# Swapping side chains on a minibinder for a nucleic acid-binding protein

The target is a nucleic acid-binding protein from Verrucomicrobiota, or possibly one domain of it.

Target sequence: MTVITDTSVVLNLCLIAQEQSLAVVFDEIHAPVTVKLEFERLASEDARFNGLSFPAFIQVHWPTSLWPDLVLDPPLDPGESDSMKLAAWLEADIILIDEAAGRLAAKKLGMKTMGLLGILLEGKSRGLIPSLKPLLNDLSLRGRFWISPALRSSVLKLAGEED

Starting minibinder, 83 residues: MKKTFKSGPLLVTVDRPSEDGYRIELKTKSPMFANIRAEGNFNSFKEEQEKKGIPIKIELDGNTVIIDIDNREVAEKFISRYQ

Folding the sequences together gives this model.
């Protein structure tokens, strides 16, 4: 399974030390260079992510004229836009993205998406993650990753865990 | 004589139905990816060439984008992008 990741998914996985879940769950992980540069900027400038390193197992791509031009609705930031174009060029199976505008744009193009919580659920299903609860707590506290109480309850139920 | 080669995930087939006529087939993974390519780069390419008086025909057949170009210079330039 070939996937394209965005900045926030990889940042938050690194923050909670779960970036290896990408390499276990997926066969090939790709990112446009814009995503790597955004990651590195945040890792140097944002106290939440200070000192994080972009995972070496992620294949980084520079834009080419062969990447399809996309009409993105809603319009997206450069990292998300490049991730969509790369996904179209590589014919990726899934785009890893949490941001609502990006997920909506992907849906309009017919491209499949998966978010951070979906990756964690798959990691637990494969025996890589013993419990999601402490990871969800870390994401909320350290990453300021918003999880509604209803979504948290649903994710923990799917994981076979109790809040 | 038909030539087939890969360009990234694409399987590219080039045929010569006439002396100046080229048929280029880009086989993608799914109809969704064929449509994305046609709506993006290929429709823009078509509009640009038609302003110059060079007709380009673009068709979708399942997973395949079919591009007919009746101009040797334009077709060879287009193909070279994928090689």
């Amino acid at each position: 399974m070939t996937v394209i990741t965005d900045t926030s998914v990889v940042l938050n996985l690194c923050l909670i030390a779960q970036e290896q879940s990408l390499a276990v769950v997926f066969d090939e992980i790709h990112a446009p260079v814009t995503v790597k540069l955004e990651f590195e900027r945040l890792a140097s400038e944002d106290a939440r992510f200070n000192g994080l390193s972009f995972p070496a197992f992620i294949q980084v791509h520079w834009p080419t004229s062969l990447w399809p031009d996309l009409v993105l609705d809603p319009p997206l930031d450069p990292g998300e836009s490049d991730s969509m174009k790369l996904a179209a060029w590589l014919e990726a199976d899934i785009i890893l993205i949490d941001e609502a505008a990006g997920r909506l744009a992907a849906k309009k193009l017919g491209m499949k998406t998966m978010g951070l919580l979906g990756i964690l659920l798959e990691g637990k299903s494969r025996g890589l993650i013993p419990s999601l609860k402490p990871l969800l707590n870390d994401l909320s506290l350290r990453g300021r990753f918003w999880i509604s109480p209803a979504l948290r309850s649903s994710v923990l139920k799917l994981a076979g865990e109790e809040d | 004589m038909k030539k087939t080669f890969k360009s990234g995930p694409l399987l590219v087939t080039v045929d010569r139905p006439s002396e100046d006529g080229y048929r280029i087939e880009l086989k993608t993974k799914s109809p969704m990816f064929a449509n994305i390519r046609a709506e993006g780069n290929f429709n823009s390419f078509k509009e640009e060439q038609e302003k110059k008086g060079i007709p380009i025909k673009i068709e979708l057949d399942g997973n395949t984008v079919i591009i007919d170009i009746d101009n040797r210079e334009v077709a060879e330039k287009f193909i070279s992008r994928y090689q």

The target's site combines nonpolar residues (Leu66, Pro68, Ala88, Trp89, Met111) with acidic ones (Asp69, Glu91, Asp93). All structures and binding effects described here are computed, not measured in a laboratory. Every swap is made in the binder, on the best design so far, called the template.

## Leu10 to Met and Lys29 to Leu

Leu10 rests against target Trp89, while Lys29 contacts target Glu91 and forms a salt bridge with Asp93. What happens when they become Met and Leu?

The pair is predicted to be very damaging, and no reliable bound arrangement emerges. Losing a positive charge beside two acids is a plausible cause, though Met10 may share the blame.

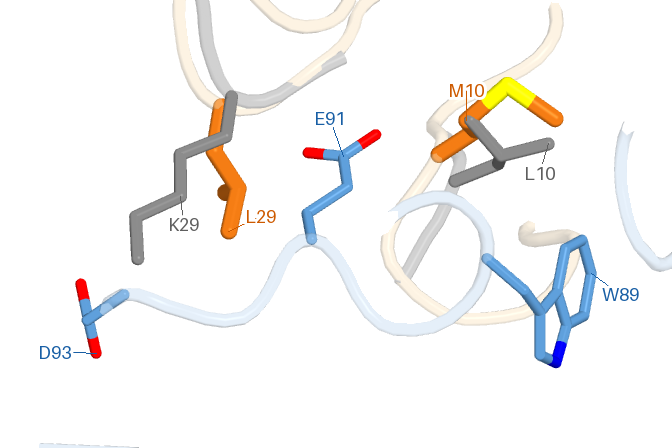
Lys29 to Leu and Leu10 to Met near target Trp89, Glu91 and Asp93, with old side chains gray, new ones orange and target residues blue. Each close-up shows one of several predicted models, with close polar atoms joined by dashes; the description keeps to bonds found in a majority of the models.

## Asn41 to Thr

Asn41, in the first helix, touches target Pro68 and hydrogen-bonds to the Asp69 backbone. How does Thr compare?

It is predicted to be tolerated, and the template stays. Thr41 keeps the bond to Asp69, so its hydroxyl seems an adequate substitute for the amide.

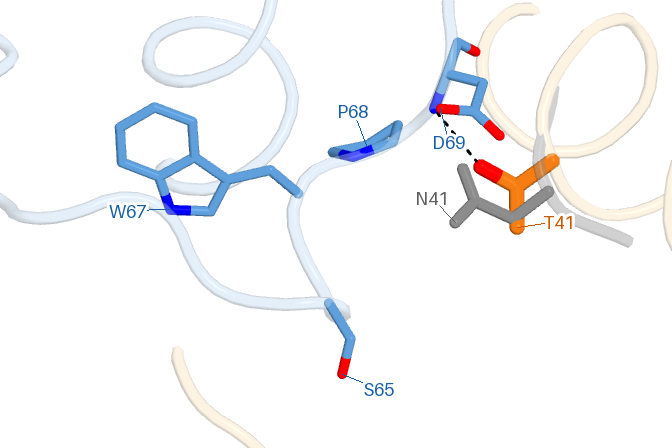
Asn41 to Thr near target Pro68 and Asp69.

## Gly8 to Gln, Leu10 to Trp and Gly40 to Tyr

Gly8 grazes target Trp89, Leu10 lies against it, and Gly40 brushes target Asp69. What do the larger Gln, Trp and Tyr bring?

This mutant is a far poorer predicted binder and cannot be placed confidently on the target. The added bulk may crowd the interface, but no single swap can be blamed.

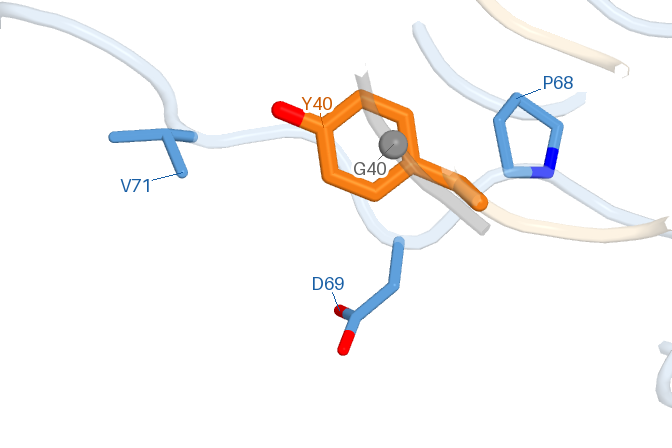
Gly40 to Tyr near target Pro68, Asp69 and Val71.

## Phe33 to Asn and Gly40 to Arg

In the first helix, Phe33 presses against target Ala88 and Glu91, and Gly40 lies near target Asp69. How do Asn and Arg fare there?

They are predicted to destabilize the complex severely, leaving no dependable model of it. Any attraction between Arg and Asp69 may be outweighed by crowding or by loss of the Phe ring.

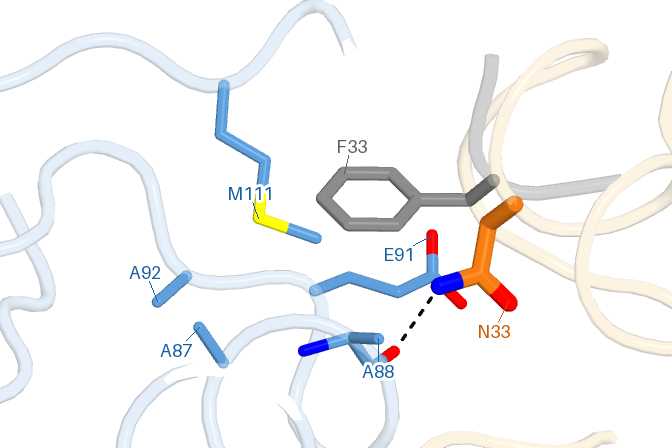
Phe33 to Asn near target Ala88, Glu91 and Met111.

## Glu19 to Asp, Arg37 to Lys and Asn41 to Thr

Glu19 makes no lasting target contact. Arg37 hydrogen-bonds to the backbone of target Ala88 and Trp89 and pairs with Glu91, while Asn41 meets target Pro68 and Asp69. What follows from Asp, Lys and Thr?

The trio is predicted to strengthen binding and becomes the template. Lys37 keeps those hydrogen bonds and the salt bridge, and now leans on Trp89. Binder Gly40 gains a backbone hydrogen bond with Asp69. Since Thr41 alone changes little, Lys37 is a plausible contributor, though its effect is not isolated.

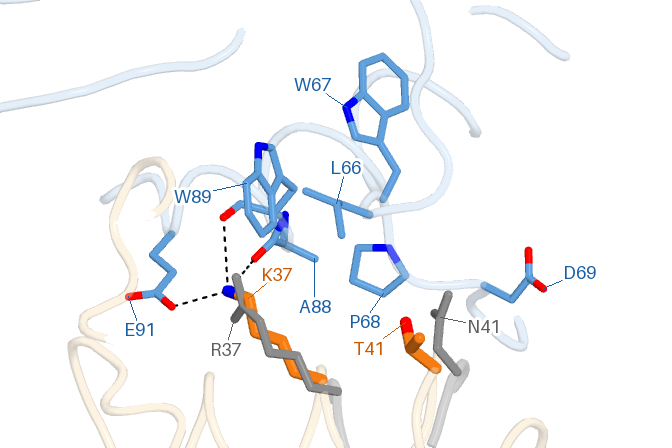
Arg37 to Lys and Asn41 to Thr near target Asp69, Ala88, Trp89 and Glu91.

## Leu26 to Phe

Leu26, in the third strand, has no regular contact with the target. Does Phe there matter?

It is predicted to weaken binding. Phe26 also stays off the target, yet Lys37 loses its hold on target Trp89, and Gly40 its bond to target Asp69. The larger ring may shift the first helix from within the fold.

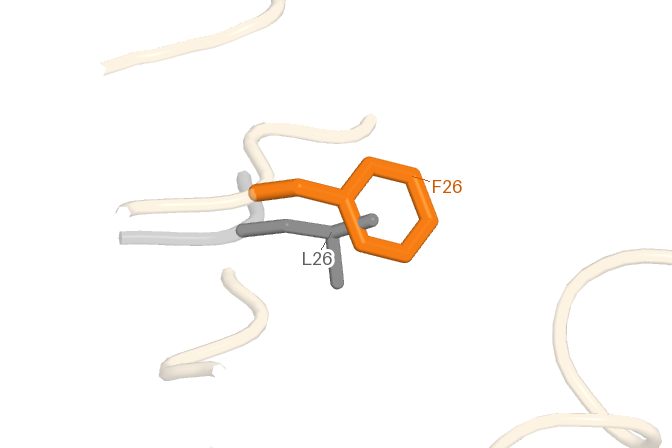
Leu26 to Phe, with no target residue close enough to draw.

## Ser18 to Thr, Leu26 to Phe and Asp68 to Glu

Binder Ser18, Leu26 and Asp68 all lack steady target contacts. What if Phe26 comes with Thr18 in a loop and Glu68 in the fifth strand?

The result is a much poorer predicted binder. The same contacts disappear as with Phe26 alone, so they do not explain the larger drop.

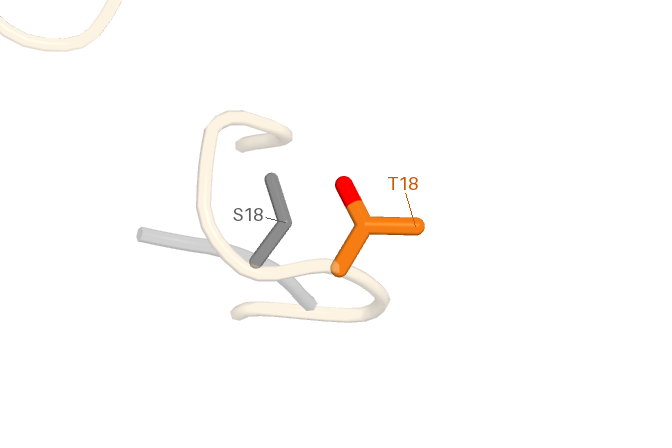
Ser18 to Thr, with no target residue in range.

## Ile56 to Val and Ile58 to Val

Neither isoleucine, both in the fourth strand, engages the target. What does trimming each by a methyl group do?

The change is predicted to be advantageous, and both valines join the template. The target contacts are unchanged and offer no explanation; easier packing within the binder is one possibility.

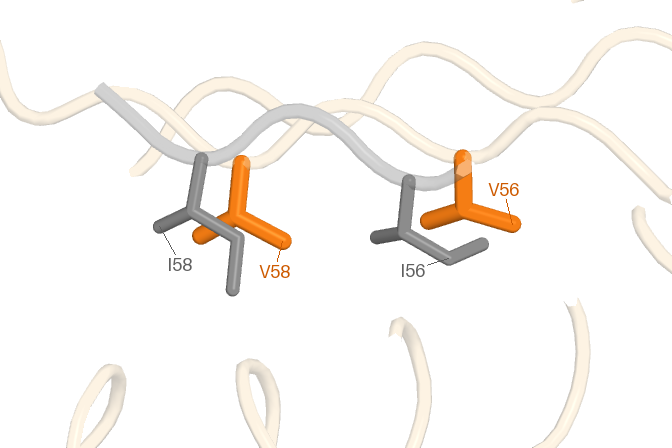
Ile56 to Val and Ile58 to Val, with no target residue nearby.

## Pro9 to Gly, Gly40 to Val and Tyr82 to Phe

Pro9 sits against target Trp89, Leu90 and Glu91, Gly40 bonds to target Asp69, and Tyr82 touches target Leu66 and Trp89. How do Gly, Val and Phe perform?

They are predicted to weaken binding greatly. Gly9 trades packing for a backbone bond to Trp89, Val40 trades its backbone bond for packing, and Phe82 keeps both partners. Binder Met32 leaves target Gly110 and Met111. A looser loop or a displaced helix could be responsible.

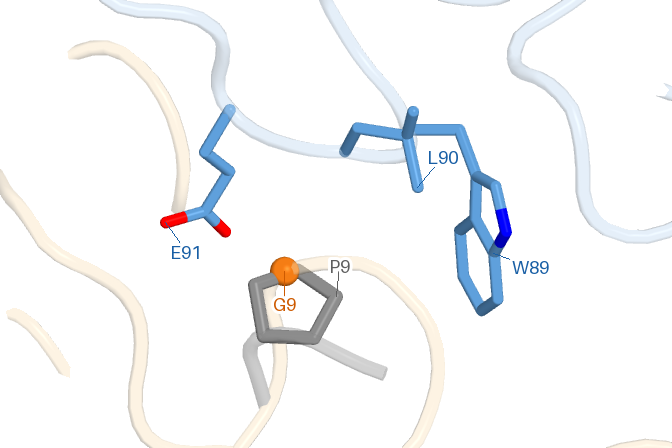
Pro9 to Gly near target Trp89, Leu90 and Glu91.

## Lys37 to Phe and Gly40 to Ala

Lys37 bonds to target Ala88, Trp89 and Glu91, and Gly40 to target Asp69. What is the effect of nonpolar Phe and Ala?

The pair is predicted to destabilize the complex. Phe37 lies against target Pro68, Ala88 and Trp89, and Ala40 against Pro68, but their hydrogen bonds and the salt bridge are gone. The new packing apparently cannot repay that loss.

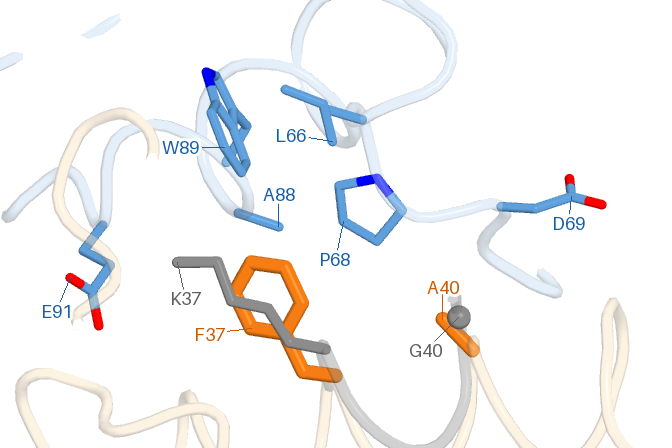
Lys37 to Phe and Gly40 to Ala near target Pro68, Asp69, Trp89 and Glu91.

## Ser44 to Pro

Ser44 lies in the first helix without a steady target partner. What does Pro do here?

It is predicted to stabilize the complex and enters the template. Pro44 gains no target contact to explain this. Proline often disrupts helices, but here it might fix a useful bend.

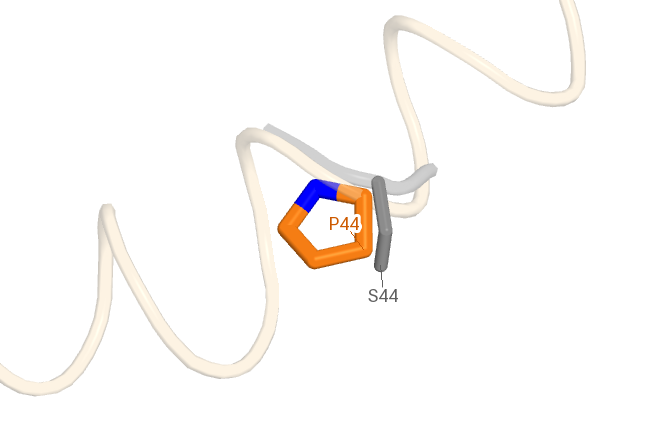
Ser44 to Pro, with no target residue close by.

## Thr41 to Ile and Tyr82 to Trp

Thr41 skims target Leu66, Trp67 and Pro68, while Tyr82, in the second helix, rests on target Leu66 and Trp89. How do the more hydrophobic Ile and Trp compare?

They make a poorer predicted binder. Ile41 settles against Pro68 and Trp82 retains both partners, so the contacts leave the decline unexplained.

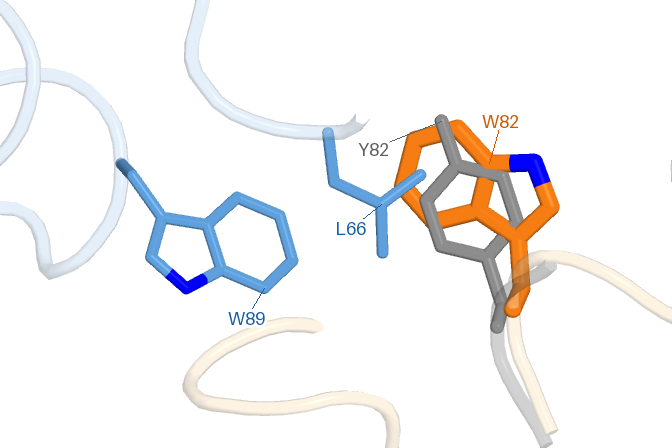
Tyr82 to Trp near target Leu66 and Trp89.

## Ser7 to Lys and Tyr82 to Met

Ser7, in the first strand, only just reaches target Leu66 and Trp89, which Tyr82 contacts more fully. What changes with Lys and Met?

The swaps are predicted to be tolerated, but are not carried forward. Lys7 lies along both target residues, Met82 keeps only Leu66, and binder Thr41 and Arg81 gain contacts. Gains and losses may cancel.

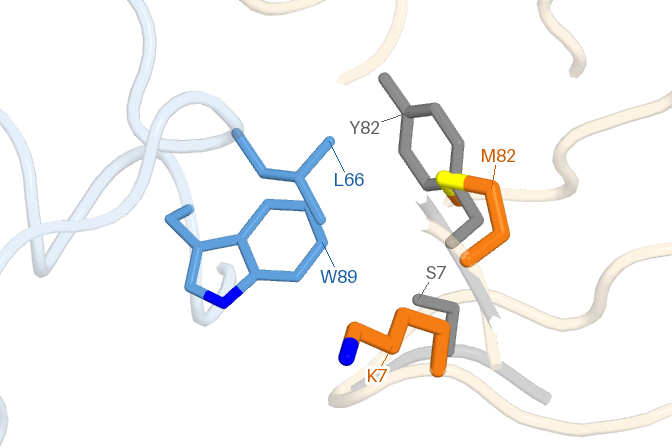
Tyr82 to Met and Ser7 to Lys near target Leu66 and Trp89.

## Phe33 to Ile

Phe33 nestles against target Ala88 and Glu91. What happens with Ile, another hydrophobic residue?

This single swap is predicted to be highly damaging, with no trustworthy placement on the target. As with Asn33, the ring is gone, which suggests that its size and flat shape matter beyond hydrophobicity.

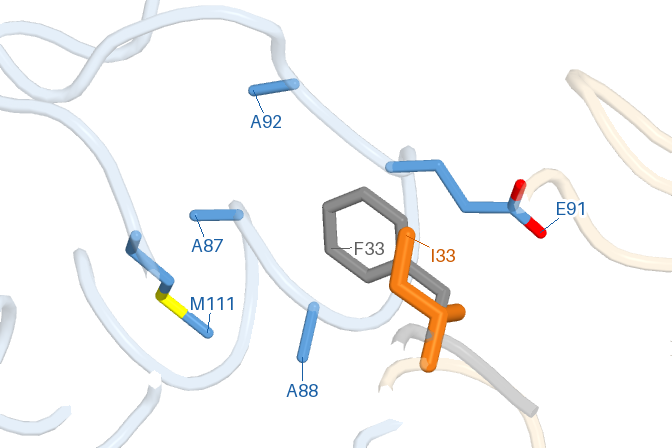
Phe33 to Ile near target Ala88, Glu91 and Met111.

## Lys29 to Asn, Ile36 to Asn and Lys37 to Arg

Lys29 pairs with target Asp93, Ile36 covers target Pro68, and Lys37 bonds to target Ala88, Trp89 and Glu91. Where do Asn, Asn and Arg lead?

Together they are predicted to weaken binding sharply. Asn29 gains a hydrogen bond to Glu91 but loses the salt bridge, Asn36 only grazes the target, and Arg37 drops the Ala88 bond. Arg37 is workable in the starting design, so lost charge and nonpolar packing probably contribute.

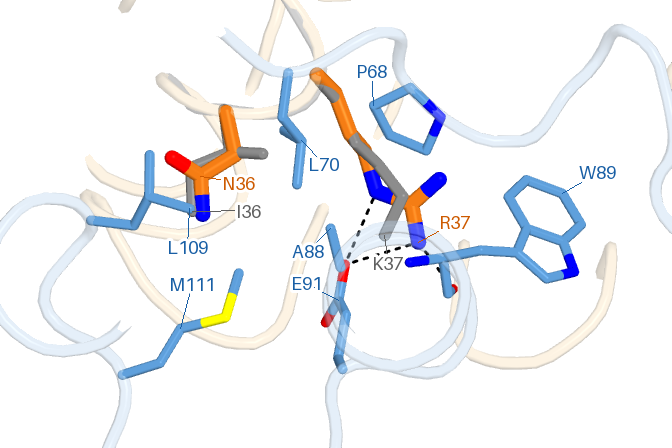
Lys37 to Arg and Ile36 to Asn near target Pro68, Ala88, Trp89 and Glu91.

## What this target wants from a binder

The best design overall carries Glu19 to Asp, Arg37 to Lys, Asn41 to Thr, Ser44 to Pro, Ile56 to Val and Ile58 to Val. It is a far better predicted binder than the start, with a confidently modelled interface.

Final sequence: MKKTFKSGPLLVTVDRPSDDGYRIELKTKSPMFANIKAEGTFNPFKEEQEKKGIPVKVELDGNTVIIDIDNREVAEKFISRYQ

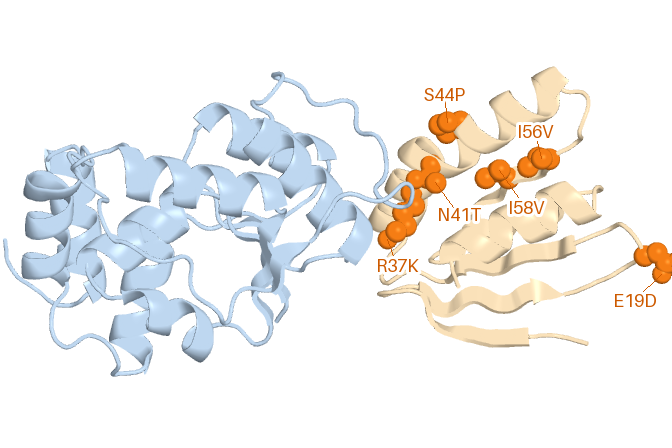
The final complex, with the target pale blue, the binder pale orange and side chains that differ from the start as orange spheres.

The predictions favor a binder with Phe33 against target Ala88 and Glu91, the interface preference best supported by a single swap. Around it they favor nonpolar contacts: Pro9, Leu10 and Tyr82 on target Trp89, Met32 on target Gly110 and Met111, and Ile36 on target Pro68. They also favor positive Lys29 and Lys37 facing target Asp93 and Glu91, and a small Gly40 whose backbone can reach target Asp69. These preferences rest on combined swaps or, for Met32, on contacts alone.

Away from the interface, the predictions favor Pro44 and the paired valines at 56 and 58. They argue against Phe at 26, against removing the ring at 33 and, less certainly, against adding a side chain at 40 or neutralizing either lysine.